Designing a minibinder against a Nocardia STAS domain

A phenylalanine sits on a loop of this target, a STAS domain-containing protein from Nocardia, with two acidic residues nearby and a hydrophobic patch on the adjoining helices. A script made replacements in a 91-residue minibinder aimed at this site, and each candidate was compared with the current lead. Nothing was tested in the lab, so all structures and effects on binding are computed predictions.

The target sequence: MTDFRSTSRVSATGATPTCVIAGEIDIRTVEGFRSTLLGALRSGEPAIVDLTRVTFFGVAGLRALVEARDYAAAQQISMWIIGSHCVERLLVVAGLGDDFGIRR

The starting binder: GISKKDLKEVKKLFIEALNEPTIESLFKLEAKLDEMFEELEEEEESIKYLLKILLDAFEIIKFLFEKYKKISESQKKEILKIIDEAIEKID

In the starting model, the binder's helix 3 ran from target Phe56 across Val59, Leu62 and Ala94, while helix 4 met target Arg89 and Val93. Replacements always refer to the binder.

The first candidate combined p.Asp56Asn and p.Leu64Ile in helix 3, and predicted binding was improved. Asn56 kept the aspartate's contacts with target Phe56 and Gly58 and its hydrogen bond to the Val59 backbone, adding another to the Phe57 backbone. An amide can donate as well as accept hydrogen bonds, which may suit this loop. Ile64 only grazed target Ala94, where leucine had rested, but binder Ile60 now reached target Val93. This became the current lead.

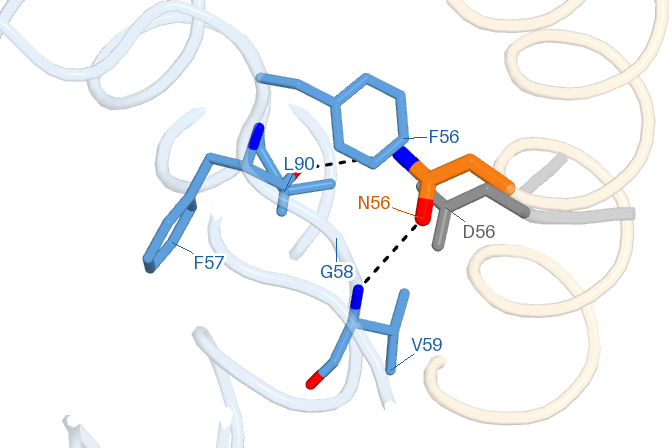
The p.Asp56Asn replacement by target Phe56, Phe57, Gly58 and Val59, with the old side chain gray, the new one orange and the target blue. Throughout, dashed lines are the polar contacts of just the one model drawn; the text follows the consensus of the predictions, so the two can differ.

Pairing p.Ser72Leu in a loop with p.Lys89Glu in helix 4 was predicted to be severely damaging. The model could not place the binder reliably. Neither original residue had a steady target contact, so the contacts do not explain this.

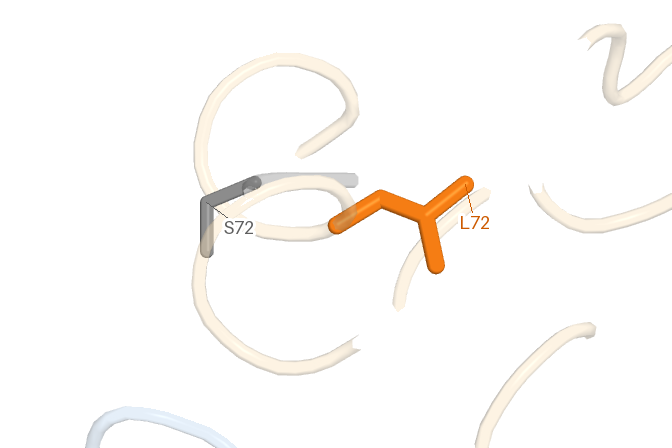
The p.Ser72Leu replacement laid onto the lead's pose, with no target residue near enough to draw.

A candidate with p.Lys11Leu in helix 1, p.Glu45Gly and p.Lys52Tyr in helix 3, and p.Gln75Asn in helix 4 ranked far lower. Its position on the target was uncertain. Binder Lys11 and Glu45 had lain off the interface, but Lys52 had formed salt bridges with target Glu24 and Asp26, which tyrosine cannot do. The shorter Asn75 may also have fallen short of the target Val93 backbone, to which glutamine had bonded.

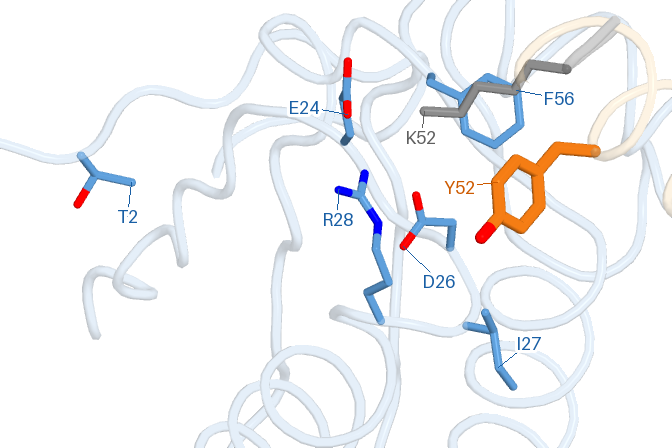
The p.Lys52Tyr replacement near target Glu24, Asp26 and Phe56.

Together, p.Glu59Tyr and p.Ile60Leu in helix 3 were predicted to be advantageous. Tyr59 lay against target Val59 as glutamate had, offering a ring to a nonpolar neighbour. Leu60 kept target Val59, Leu90 and Val93 and added Ala94, while binder Ile64 settled against target Val93 and Ala94. Fuller hydrophobic packing probably helped, and both replacements were carried forward.

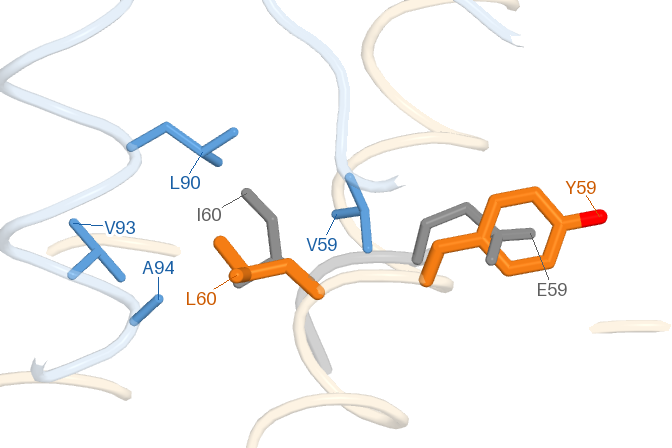
The p.Ile60Leu and p.Glu59Tyr replacements by target Val59, Leu90, Val93 and Ala94.

With p.Tyr49Ala and p.Asn56Arg, both in helix 3, predicted binding was reduced. Alanine gave up the tyrosine's contact with target Phe56. Arg56 reached target Leu90 but bonded to the backbone of Phe57 instead of Val59. Binder Lys52 also lost target Asp26, and Leu60 lost target Val59, suggesting a looser fit around the loop.

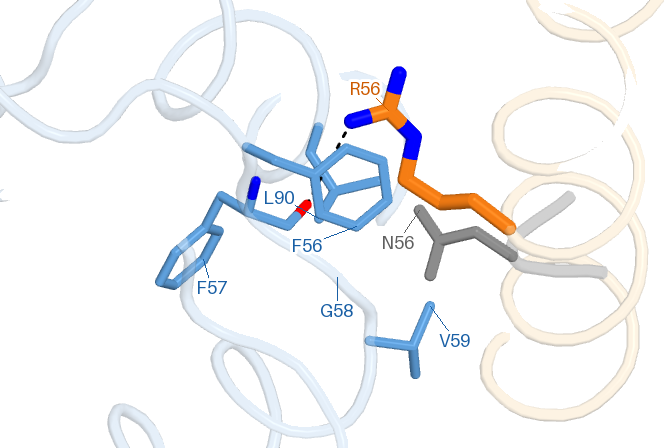
The p.Asn56Arg replacement among target Phe56, Phe57, Gly58, Val59 and Leu90.

The set of p.Ile53Val, p.Phe63Ile and p.Ile64Glu in helix 3, plus p.Glu78Ser in helix 4, was predicted to impair binding sharply. No dependable pose emerged. Binder Ile53 had been marginal, but Phe63 had spanned target Val59, Leu62, Arg63, Ala94 and Leu96. Besides shrinking that side chain, the set put a charge where Ile64 had met target Val93 and Ala94, and removed Glu78's salt bridge to target Arg89.

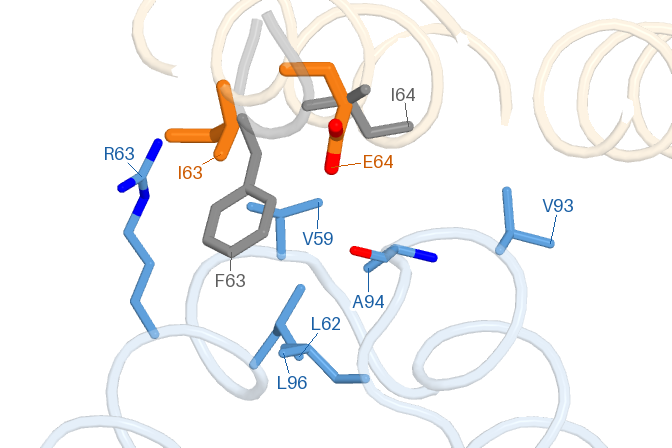
The p.Phe63Ile and p.Ile64Glu replacements laid onto the lead's pose, near target Val59, Leu62, Val93 and Ala94.

Predicted binding was greatly reduced by p.Tyr49Met and p.Phe63Leu in helix 3 with p.Gln75Met and p.Glu78Pro in helix 4. The model found no convincing arrangement. Two aromatic contacts with the target were replaced, methionine could not reproduce Gln75's hydrogen bond, and proline may have distorted helix 4.

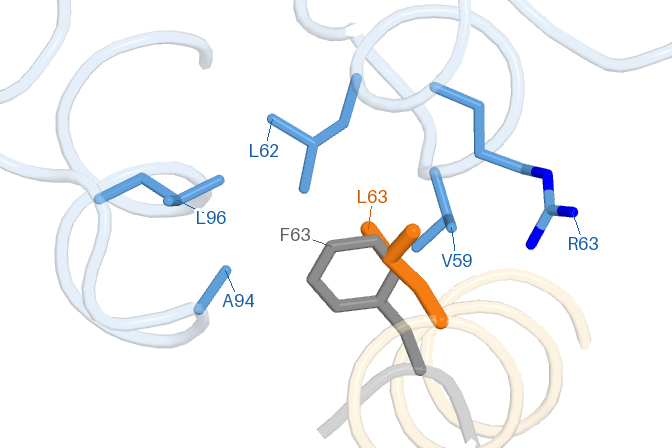
The p.Phe63Leu replacement by target Val59, Leu62, Arg63, Ala94 and Leu96.

Another candidate carried p.Ile53Tyr, p.Phe63Ile and p.Glu66Arg in helix 3 and p.Ile79Met in helix 4, and ranked much lower. Its pose was unresolved. Along with losing the Phe63 ring and altering Ile79's contact with target Val93, it turned Glu66, the salt bridge partner of target Arg63, into a potentially repelling positive charge.

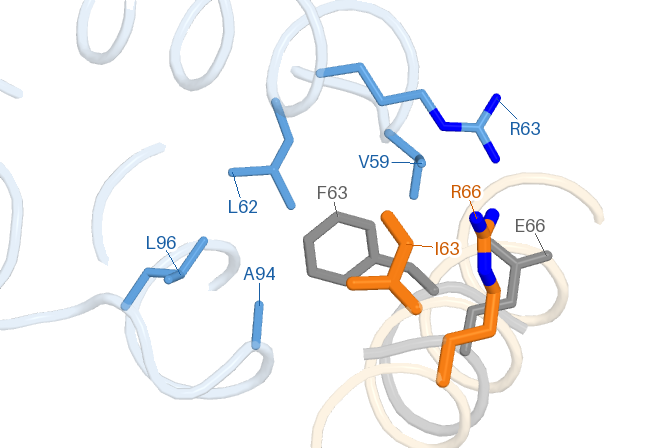
The p.Phe63Ile and p.Glu66Arg replacements near target Val59, Leu62 and Arg63.

The helix 3 pair p.Tyr59Pro and p.Ile64Arg was predicted to be highly damaging. Pro59 still touched target Val59, while Arg64 left target Val93 and Ala94 for Leu96 and a salt bridge with Asp99. The binder shifted, separating Tyr49 from target Phe56 and breaking Lys52's bridge to target Glu24. A mid-helix proline or a charge on the hydrophobic patch could each be responsible.

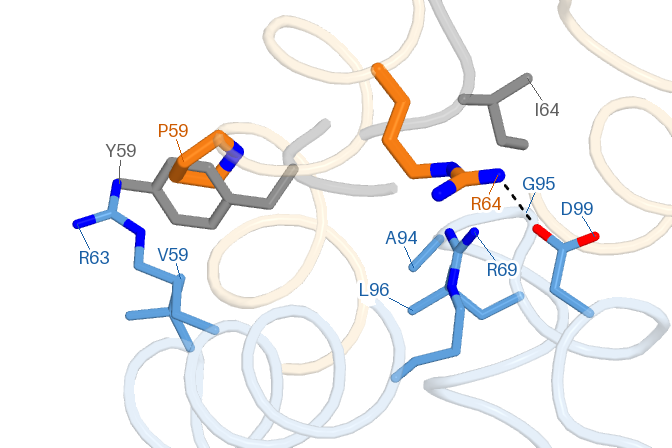
The p.Ile64Arg and p.Tyr59Pro replacements near target Val59, Leu96 and Asp99, with the old binder laid onto the new pose.

Combining p.Ala31Ser in helix 2, p.Glu41Asp in a loop, and p.Leu55Tyr and p.Lys67Arg in helix 3 was predicted to improve binding. The first three positions had no steady target contact before or after. Lys67 had brushed target Leu96, whereas Arg67 sat near the like-charged target Arg69. The contacts offer no explanation for the gain, but all four entered the current lead.

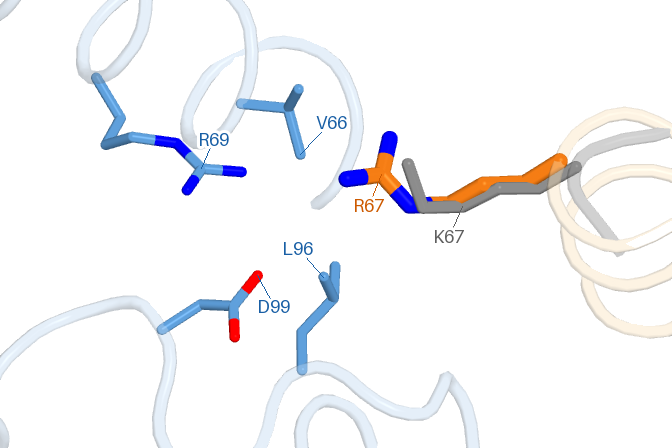
The p.Lys67Arg replacement near target Val66, Arg69, Leu96 and Asp99.

In helix 4, p.Gln75Glu and p.Glu78Arg ranked far lower. Glu75 lost the hydrogen bond to the target Val93 backbone, plausibly because a carboxylate cannot donate one. Arg78 stayed against target Val93 and bonded to the Val92 backbone, but binder Ile64 lost target Ala94 and Tyr68 lost its bond to target Gly95.

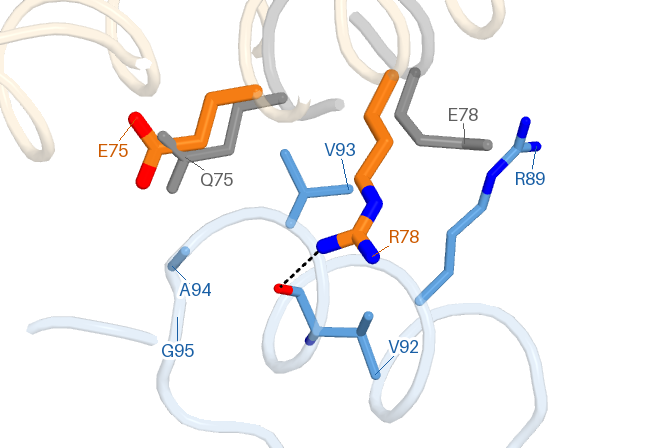
The p.Glu78Arg and p.Gln75Glu replacements by target Arg89, Val92 and Val93.

Predicted binding was reduced with p.Tyr49Ile and p.Lys52Leu in helix 3. Ile49 no longer held target Phe56. Leu52 still touched that ring but lacked both salt bridges to target Glu24 and Asp26. Lysine seems to serve twice here, its carbon chain meeting the ring and its charged tip the acids.

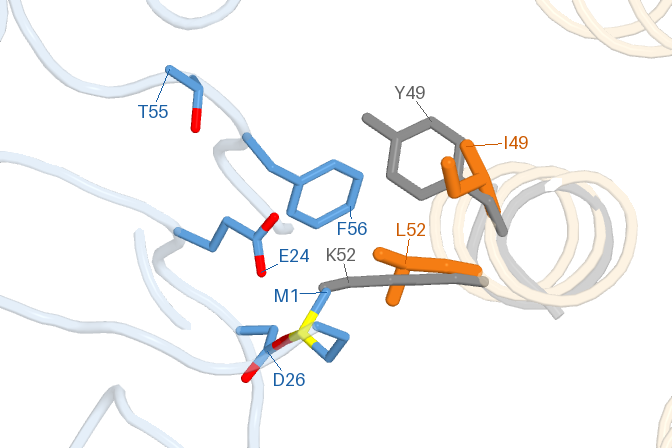
The p.Lys52Leu and p.Tyr49Ile replacements near target Glu24, Asp26 and Phe56.

When p.Lys52Leu came with p.Asn56Glu instead, the candidate also ranked lower. Glu56 kept the asparagine's contacts, but the same salt bridges disappeared and binder Tyr49 slipped off target Phe56. A new bridge from binder Arg67 to target Asp99 apparently did not compensate.

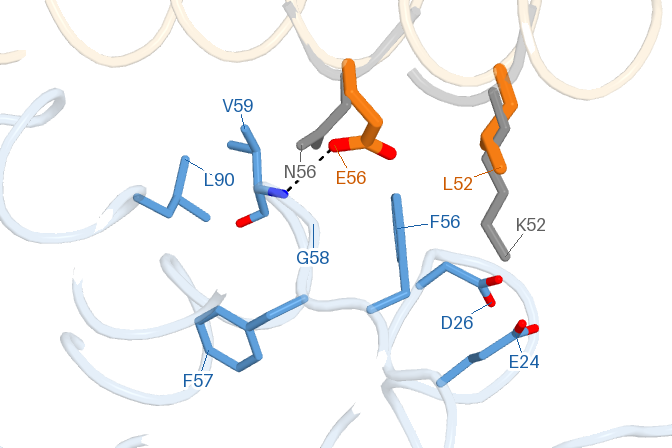
The p.Asn56Glu and p.Lys52Leu replacements by target Glu24, Asp26, Phe56 and Val59.

Restoring two starting residues through p.Asn56Asp and p.Ile64Leu was predicted to impair binding. Both kept their immediate contacts, and binder Tyr68 gained packing against target Ala94. However, binder Leu60 and Phe63 lost that alanine, and Phe63 also lost target Leu96. The Asn56 and Ile64 pair may help seat its neighbours, though their separate contributions remain unknown.

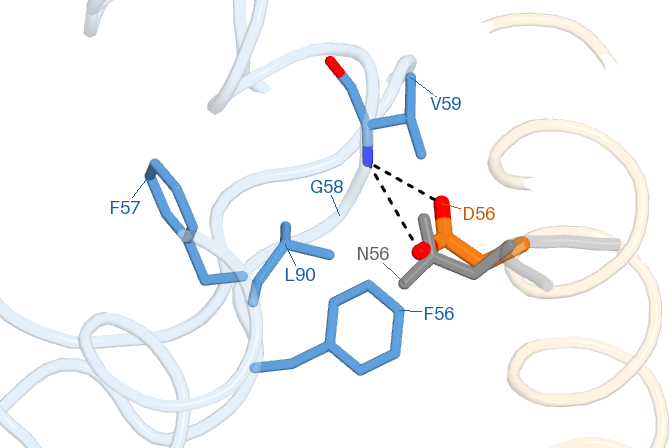
The p.Asn56Asp replacement by target Phe56, Gly58 and Val59.

For p.Asn56Phe with p.Phe63Ile, predicted binding was strongly reduced. The binder could not be positioned with confidence. A bulky ring unable to hydrogen bond may fit poorly beside target Gly58 and Val59, and isoleucine offers the hydrophobic patch less surface than phenylalanine.

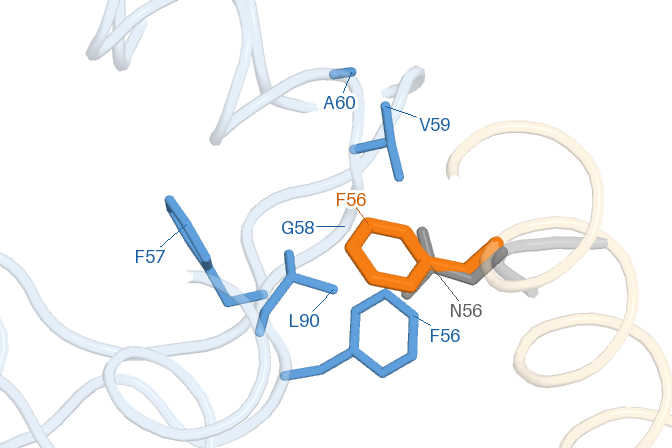
The p.Asn56Phe replacement laid onto the lead's pose, near target Phe56, Gly58 and Val59.

A candidate bearing p.Phe63Met and p.Glu66Phe ranked far below the current lead. Met63 retained target Val59, Leu62 and Ala94 but lost Arg63 and Leu96. Phe66 made no lasting contact in place of the salt bridge to target Arg63, and binder Tyr68 lost its bond to target Gly95.

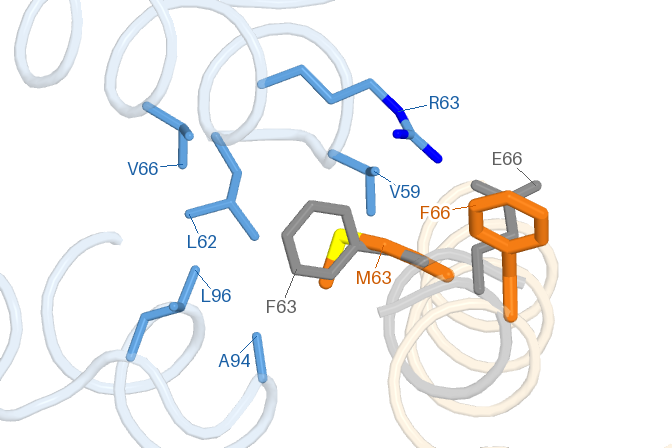
The p.Phe63Met and p.Glu66Phe replacements near target Val59, Leu62, Arg63 and Leu96.

Joining p.Ile53Lys to p.Phe63Met was predicted to be damaging. Binder position 53 only skimmed target Phe56 either way, while Met63 kept target Val59, Leu62 and Arg63 but missed Ala94 and Leu96. The missing ring is the likelier cause, and the milder drop than in the preceding candidate hints that binder Glu66 matters too.

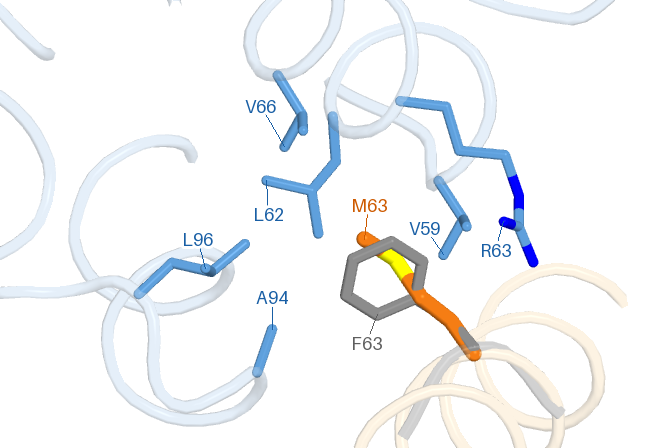
The p.Phe63Met replacement by target Val59, Leu62, Arg63, Ala94 and Leu96.

The combination of p.Phe63Ile and p.Tyr68Phe in helix 3 was predicted to impair binding severely. Ile63 likewise fell short of target Ala94 and Leu96. Phe68, lacking tyrosine's hydroxyl, lost the hydrogen bonds to the target Ala94 and Gly95 backbone, so both changes loosened contact with the same stretch.

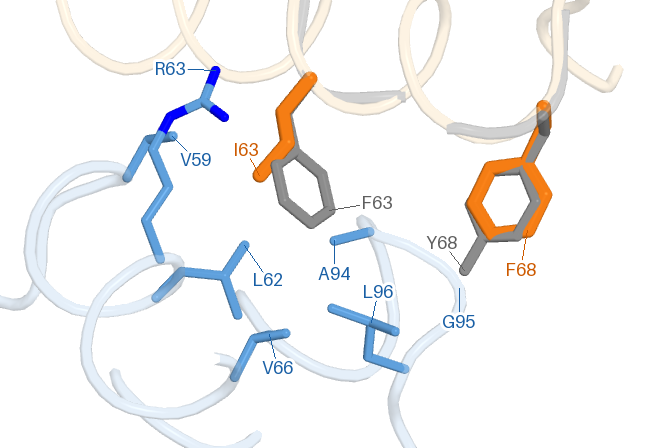
The p.Phe63Ile and p.Tyr68Phe replacements near target Leu62, Ala94, Gly95 and Leu96.

The best design overall carried p.Ala31Ser, p.Glu41Asp, p.Leu55Tyr, p.Asp56Asn, p.Glu59Tyr, p.Ile60Leu, p.Leu64Ile and p.Lys67Arg. It ranked far higher than the start, with a confidently predicted interface.

Its sequence: GISKKDLKEVKKLFIEALNEPTIESLFKLESKLDEMFEELDEEEESIKYLLKILYNAFYLIKFIFERYKKISESQKKEILKIIDEAIEKID

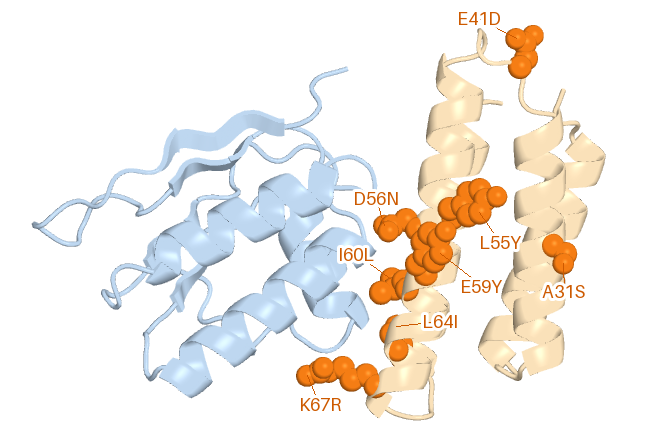
The final complex, with the target pale blue, the binder pale orange and side chains that differ from the start as orange spheres.

Although no replacement was tested alone, the predictions favor a consistent arrangement. The target's patch of Val59, Leu62, Leu90, Val93, Ala94 and Leu96 wants broad hydrophobic cover, supplied by binder Phe63 with Tyr59, Leu60 and Ile64. Every candidate that replaced Phe63 ranked lower. Around target Phe56, the predictions favor an aromatic at binder position 49, a lysine at 52 to reach target Glu24 and Asp26, and a small neutral amide at 56.

At the edges, they favor hydrogen bond donors at binder positions 68 and 75 for the target backbone from Val93 to Gly95, and an acid at 66 facing target Arg63. Binder Glu85, never varied, paired with target Arg89. The changes to avoid, on these predictions, are prolines in the contacting helices, charges at binder position 64, smaller side chains at 63, and purely hydrophobic residues in place of those that make the salt bridges and backbone hydrogen bonds.